Designing a minibinder for an Oxalobacteraceae tail assembly chaperone

The target is a tail assembly chaperone from Oxalobacteraceae, possibly a single domain of it: MSNLKKYALIPTAVHQLRDGNDELMFADGADGKPDPTKPMNVHVFGPGTKVYAKAKAAQANRNMDRYKKKGKSDLSAEDQTKDTADFLAAVTDRFENIEVDELTDKALFMAVYSDLEVCFIPAQLDKLLSDTANFTKASPTA

The starting binder is: GLSPRTRRLLERSAREARELYRRALANPRVSPDVKQAARNAAELGDGLLAAIDDVTEEDVNNLAYYTEMIREILDS

In silico complex, binder last:
């Protein structure tokens, strides 16, 4: 047993989405207005998990395959969007109060992360995932 | 799970990919495209090691192929 285990990163985080005005997002209630009891949340697996490691490996593999075929590492804007969406969908556990048609699971995640009209969503999740502080336990009491 | 031979191949390939990336970064004559490819190969190796229980023989063969490709480019 490692004596580092009490310092281990938390495996998942919950992030409530913010809109383009930096305001918290909620789904509408029955009255058609944002309902404070229905936050639009995303649950993601953090860098301390096998899910995250597999997603990073898959992303790296896709990029190497592209390089093998094209001789270039540069991604078009369209390819960059798809690559980001593929990675974020792979590390997304679930959504709360976020709907696109009748889509569920990976199809739902891909639809949201590929939608340029809500491009602030993948940007927020990239930022969340880049900072391990978001997956850190409170310090053990000395 | 991986055979002992394939596990050793994974470990060697991942270690070499990391070394090739370090070598690429140190050489200003290496193009940005090649540096990025070397980075991707090293990241693939690191990711496979971190999730080793779920790694397939094909995953390891791909890593080995990419590592050899980068080595050949840097040695040319």
């Amino acid at each position: 047993m490692s004596n580092l285990k009490k310092y281990a990163l938390i495996p998942t985080a919950v992030h409530q989405l913010r809109d383009g005005n930096d305001e918290l997002m909620f789904a509408d209630g029955a009255d058609g207005k944002p309902d404070p009891t229905k936050p639009m949340n995303v649950h993601v697996f953090g860098p301390g998990t096998k899910v995250y490691a597999k997603a990073k490996a898959a992303q790296a593999n896709r990029n190497m395959d592209r390089y093998k075929k094209k001789g270039k590492s540069d991604l078009s804007a369209e390819d960059q969007t798809k690559d980001t969406a593929d990675f974020l969908a792979a590390v997304t556990d679930r959504f709360e109060n976020i709907e696109v048609d009748e889509l569920t699971d990976k199809a739902l995640f891909m639809a949201v992360y590929s939608d340029l009209e809500v491009c602030f969503i993948p940007a927020q999740l990239d930022k969340l995932l880049s900072d391990t502080a978001n997956f850190t336990k409170a310090s053990p009491t000395a | 799970g991986l055979s002992p031979r394939t596990r050793r191949l994974l470990e060697r390939s991942a270690r070499e990919a990391r070394e090739l990336y370090r070598r690429a970064l140190a050489n200003p004559r290496v193009s940005p495209d090649v540096k990025q490819a070397a980075r991707n190969a090293a990241e693939l190796g690191d990711g496979l090691l971190a999730a080793i229980d779920d790694v397939t023989e094909e995953d390891v063969n791909n890593l080995a192929y990419y590592t050899e490709m980068i080595r050949e480019i840097l040695d040319s």

Nothing here is measured: every structure and every effect on binding is a computed prediction.

Problem: Is the A37K+Y65F variant predicted to bind more poorly than the starting design, our reference?

Solution: Yes, far more poorly. In the reference, binder A37 rests against target M64 and Y67, and binder Y65 against target K68. The variant cannot be placed reliably. Lysine may crowd a spot suited to alanine, but Y65F also removes a hydroxyl, and either could matter.

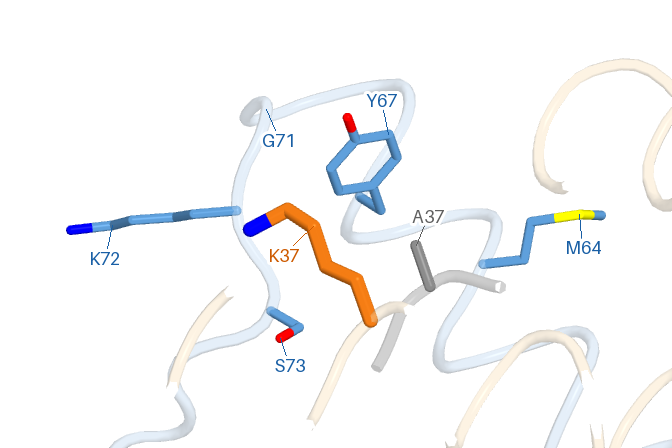
A37K near target M64 and Y67, with the old side chain gray, the new one orange and target residues blue. Each close-up shows one of several predicted models, with close polar atoms joined by dashes; the discussion ignores those that don't recur across predictions.

Problem: How is predicted binding affected by D33F+V34W?

Solution: Negatively. Binder D33, in helix 2, lies against target K72 and hydrogen-bonds with S73, while binder V34 grazes target Y67. The variant docks differently, with F33 on target L75 and W34 on K72. These greasy contacts apparently do not replace the polar attachment to the loop.

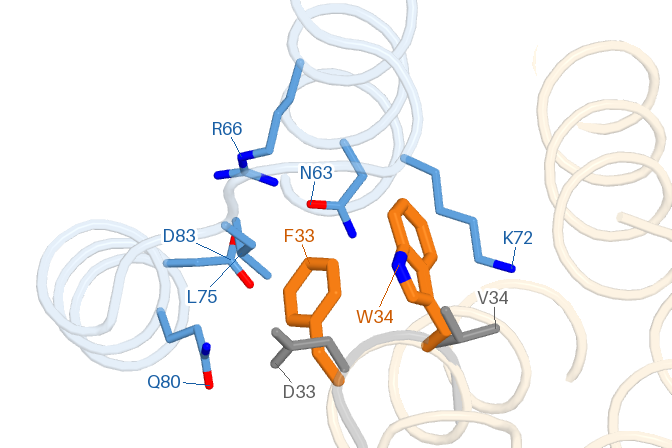
D33F+V34W near target K72 and L75, with the old binder laid onto the new pose.

Problem: Which is expected to bind more tightly, D53E+Y65W or the reference?

Solution: The reference, by far. Binder D53 forms a salt bridge with target K50, which the longer E53 only brushes. Binder W65 meets target K68 as tyrosine did. The lost bridge is the visible suspect, though the larger ring may contribute.

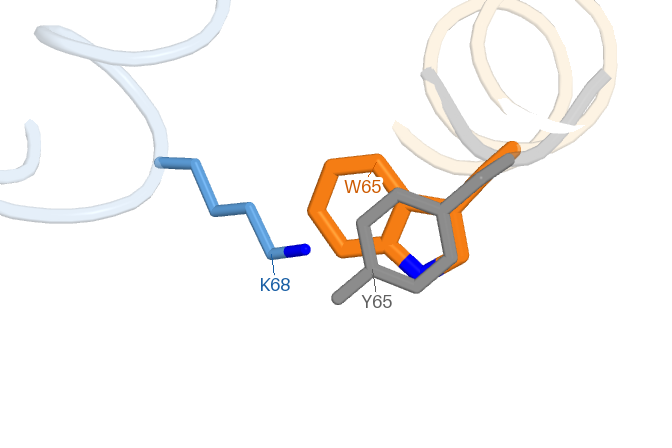
Y65W beside target K68.

Problem: Predicted gain, loss or no change from L44F+L48M?

Solution: A large loss. Binder L44 sits against target A57 and N61, and binder L48 just reaches A57. The variant has no dependable placement. Both side chains stay hydrophobic, so shape may be the trouble, but neither can be singled out.

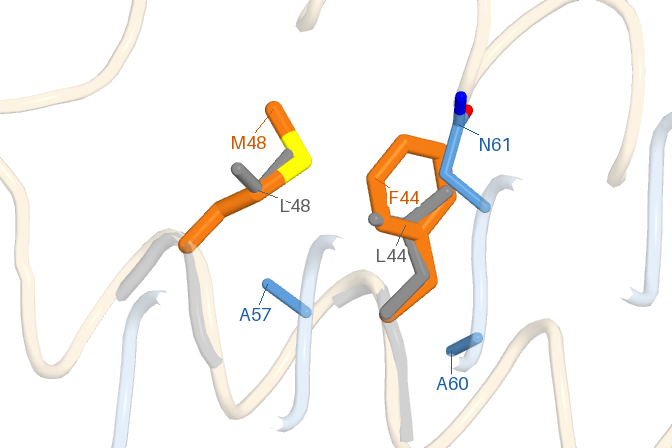
L44F+L48M near target A57, A60 and N61, with the variant laid onto the earlier pose.

Problem: Does G47N make a poorer binder than the reference in the prediction?

Solution: No, a better one. Binder G47 hardly reaches target A53 and A57, whereas N47 settles against both and K56. Binder A41 also gains contact with target M64, while binder N40 loses target N63. Asparagine probably fills space that glycine leaves empty, and removing glycine generally steadies a helix. This variant becomes the reference.

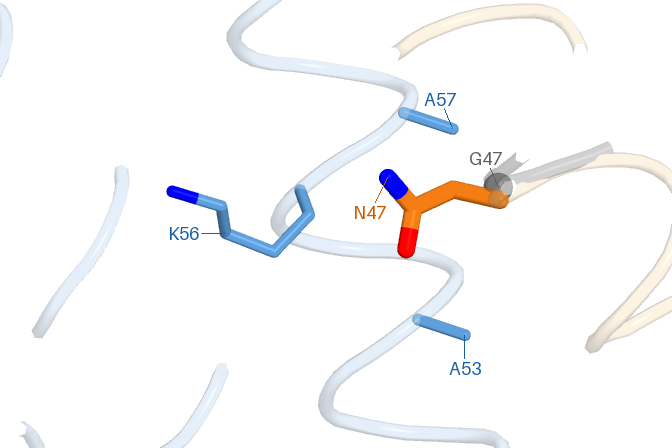
G47N beside target A53, K56 and A57.

Problem: What does D33H+E43D do to modelled binding?

Solution: It weakens it greatly, leaving the docking uncertain. Binder D33 hydrogen-bonds with target S73 despite the like charge of target D74 nearby, and binder E43 skims target A60. Histidine removes that repulsion but may fit the loop poorly. The aspartate at 43, a weaker helix former, could also be responsible.

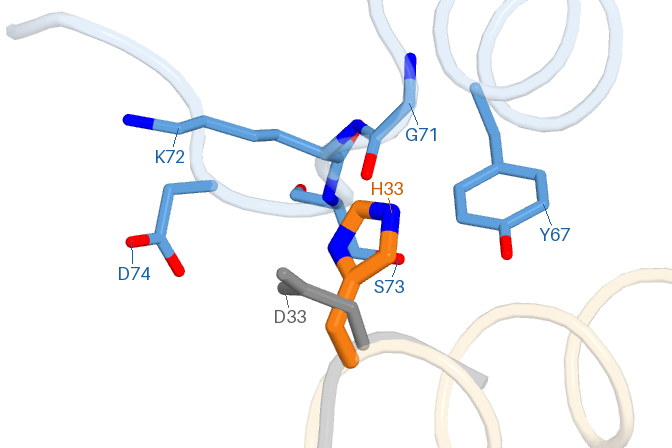
D33H near target K72, S73 and D74, with the variant laid onto the earlier pose.

Problem: Compare Y66D with the reference: which has the tighter predicted binding?

Solution: The reference, by a wide margin. Binder Y66, in helix 3, covers target M64, and with aspartate no convincing complex emerges. A short, charged side chain presumably cannot replace a broad ring against methionine. As a lone mutation, this is direct evidence that position 66 matters.

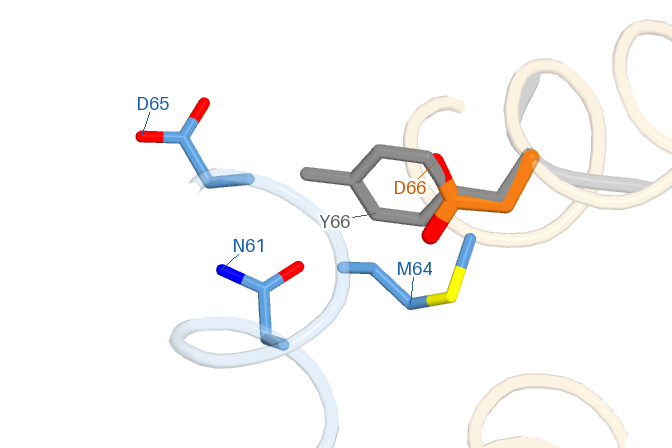
Y66D near target N61, M64 and D65, with the variant laid onto the earlier pose.

Problem: Is the computed result of A41E+N47M a gain, a loss or no change?

Solution: A large loss, in a different pose. Binder 41 trades its contact with target M64 for a hydrogen bond to N61. Binder 47 moves from target A53, K56 and A57 to G48, T49 and A53. A charge beside M64 may force the shift, though the longer side chain at 47 could too.

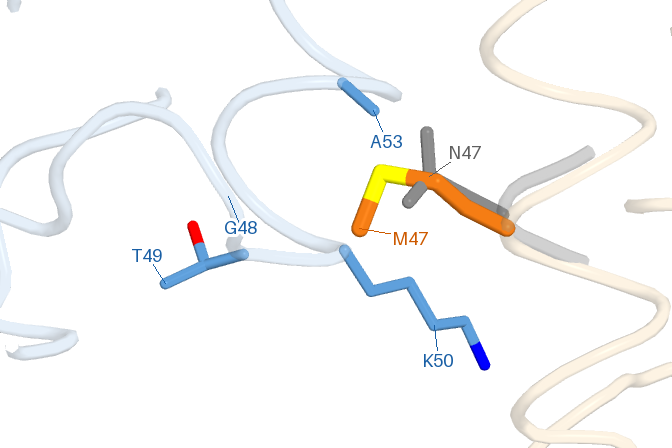
N47M near target G48, T49 and A53, with the old binder laid onto the new pose.

Problem: Is T6Q+L44M expected to bind more poorly than the reference?

Solution: No, it is expected to bind better. Binder 44 moves from target A57 to A60 and N61. Binder A51 gains target K50, binder Y66 hydrogen-bonds to target N61, and binder D54 swaps its salt bridge with target K54 for a backbone hydrogen bond. Flexible methionine may help the helices settle. Binder 6, in helix 1, has no lasting target contact either way, but could act through the fold. Both mutations enter the reference.

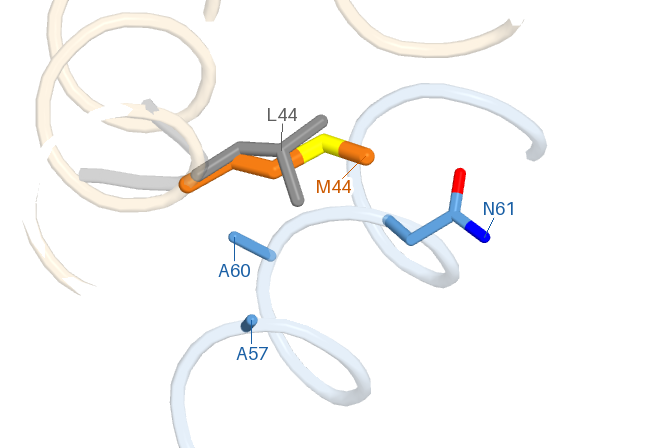
L44M beside target A57, A60 and N61.

Problem: How does predicted binding respond to M69W?

Solution: Negatively. Binder W69 touches target Y67 and K68, as methionine does. Elsewhere, binder D33 gains contact with target Y67 and keeps a hydrogen bond to S73, but loses those involving backbone atoms. Binder Y66 also loses its bond to target N61. The bulky ring seems to nudge other contacts out of alignment.

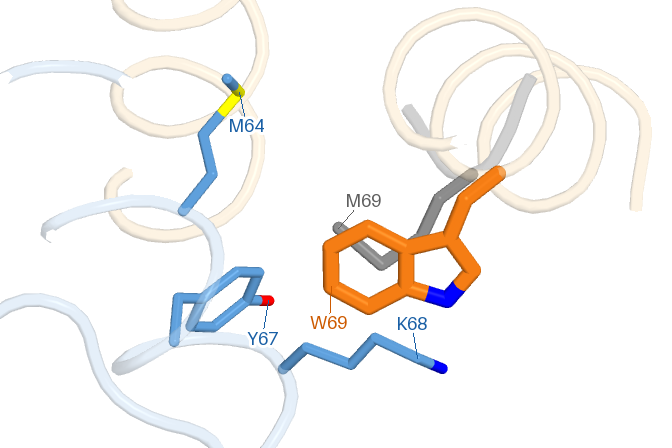
M69W beside target M64, Y67 and K68.

Problem: Between A37R+A41P and the reference, which is modelled as the tighter binder?

Solution: The reference, by a long way, and the variant finds no trustworthy placement. Binder A37 and A41 both lie against target M64, with A37 also meeting Y67. Arginine brings bulk and charge to this hydrophobic patch, and proline tends to break helices. Either could explain the result.

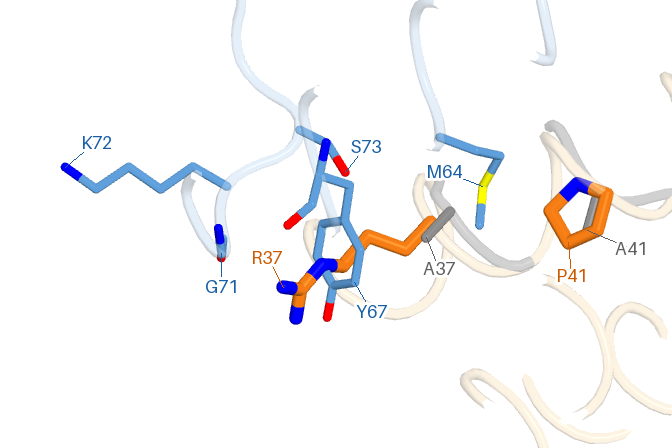
A37R+A41P near target M64 and Y67, with the variant laid onto the earlier pose.

Problem: Gain, loss or no change in predicted binding from A41L+D59E?

Solution: A gain. Binder L41 keeps alanine's contact with target M64 and offers it more hydrophobic surface. Binder D59, in helix 3, has no stable partner, but the longer E59 forms a salt bridge with target K54. Binder D54 no longer nestles against K54, and binder Y66 loses target N61. Either mutation could supply the benefit, and both join the reference.

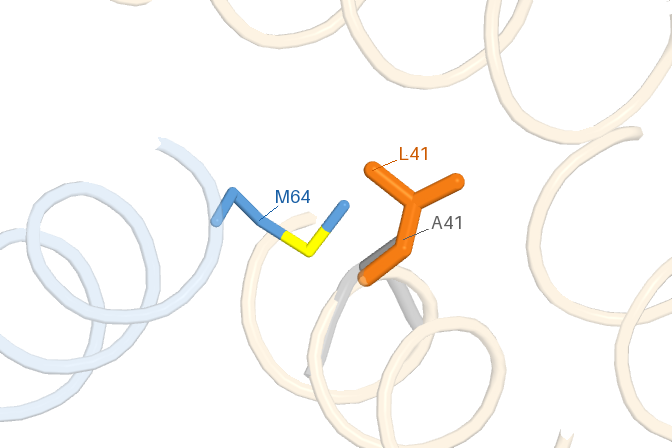
A41L beside target M64.

Problem: Is the A50L variant a poorer binder than the reference, as modelled?

Solution: No, it is about equivalent. Alanine or leucine, binder 50 makes only glancing contact with target K50 and A53. Extra hydrophobic bulk seems to have little to cover at this edge. The reference keeps alanine.

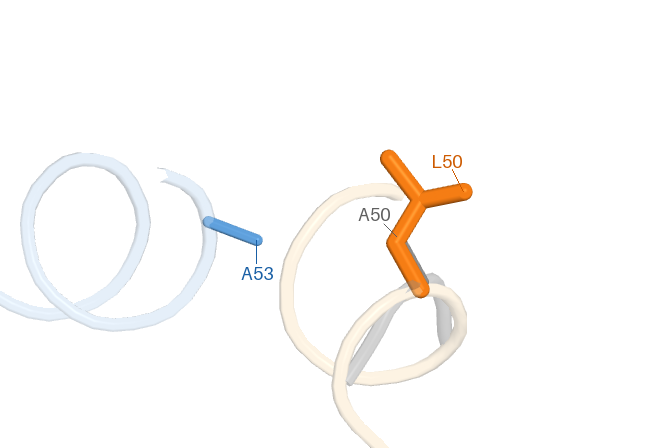
A50L beside target A53.

Problem: How is computed binding affected by M44F+N47A?

Solution: It isn't, really. Binder F44 keeps target A60 and N61 and adds A57. Binder A47 keeps target K56 and A57 but gives up A53, and binder A51 loses target K50. Gains and losses may cancel. Phenylalanine can evidently fit at 44, so the earlier L44F+L48M loss may reflect L48M or the different neighbors. The reference stands.

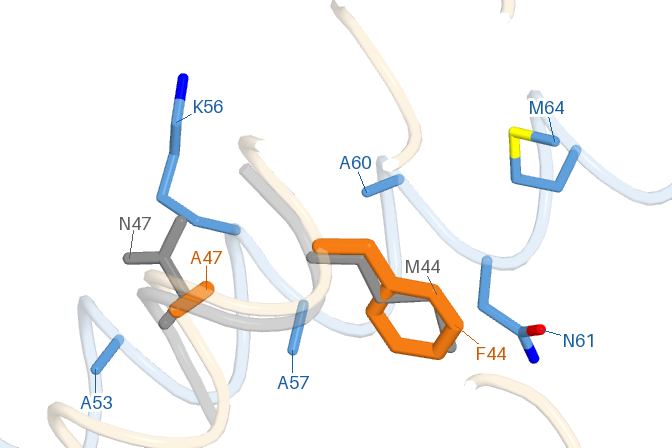
M44F+N47A beside target A53, K56, A57, A60 and N61.

Problem: Which should bind more tightly according to the prediction, V34A+I70W or the reference?

Solution: The reference, by far. Binder 34 grazes target Y67 either way, but binder 70 leaves target M64 for Y67. Binder M69 and I73 both lose Y67, and binder D33 loses its hydrogen bond to the target S73 backbone. Tryptophan probably displaces its neighbors, although V34A may contribute.

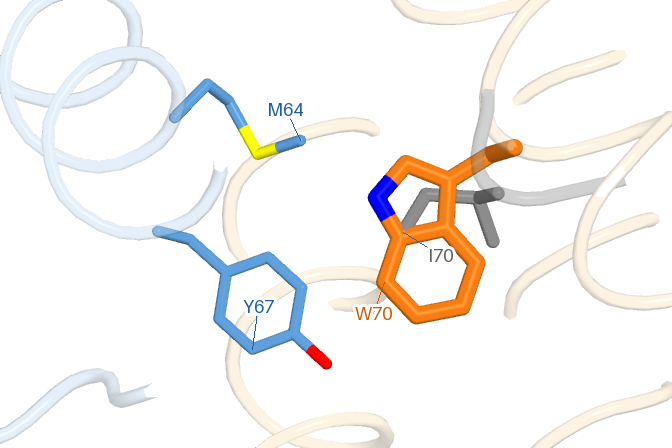
I70W beside target M64 and Y67.

Problem: Does Q36E+N62F give a predicted gain, loss or no change?

Solution: A large loss, with no reliable docking. In the reference, binder Q36 leans on target S73 and binder N62 lightly touches target N61. Glutamate adds charge by a loop that already carries target D74, and phenylalanine adds bulk beside a polar residue. The contacts cannot separate these possibilities.

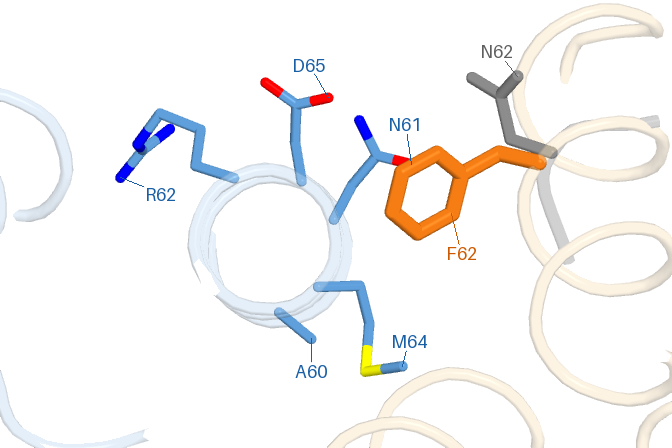
N62F near target N61, M64 and D65, with the variant laid onto the earlier pose.

Problem: Is D54P+E59I predicted to be a poorer binder than the reference?

Solution: Yes, much poorer, and its position on the target is unresolved. Binder D54 has a backbone hydrogen bond with target K54, and binder E59 a salt bridge to the same lysine. The variant removes both acids, and proline may distort the end of helix 2.

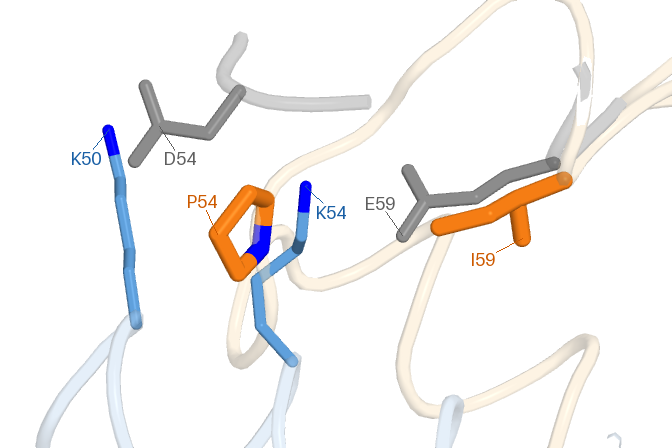
D54P+E59I near target K50 and K54, with the variant laid onto the earlier pose.

The best design is the last reference, T6Q+A41L+L44M+G47N+D59E. It is predicted to bind far better than the start, with a confidently modelled interface: GLSPRQRRLLERSAREARELYRRALANPRVSPDVKQAARNLAEMGDNLLAAIDDVTEEEVNNLAYYTEMIREILDS

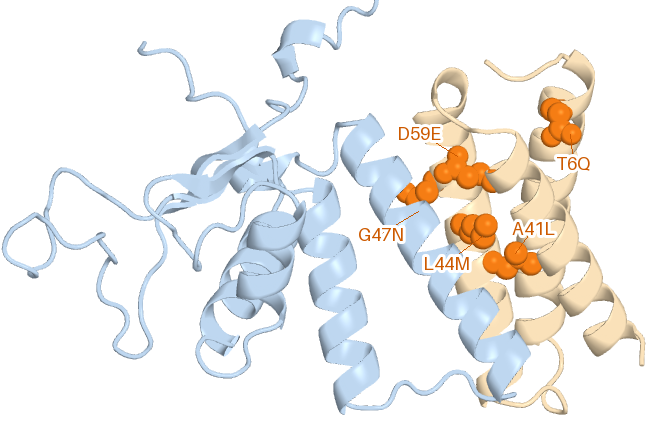
The whole final complex, with the target pale blue, the binder pale orange and side chains that differ from the start as orange spheres.

The predictions favor a binder that lays helices 2 and 3 along the target's helical stretch from K50 to K68. Target M64 calls for hydrophobic cover from binder L41, Y66 and I70, while target Y67 is met by the small A37 and by M69 and I73. Along target A53 to N61, the favored choices are a modest side chain such as asparagine at binder 47, methionine or possibly phenylalanine at 44, and leucine at 48.

Polar contacts hold both ends. Binder D53 and E59 pair with target K50 and K54, and binder D54 adds a backbone hydrogen bond. At the other end, binder Y65 hydrogen-bonds to target K68, and binder D33 and Q36 engage the loop at S73.

The clearest things to avoid, each tested alone, are aspartate at binder 66 and tryptophan at 69. Paired mutations also argue, less directly, against charged residues at 37 or 41, tryptophan at 70, proline in helix 2, and replacing D33, D53 or E59. Extra bulk at binder 50 brings no predicted benefit.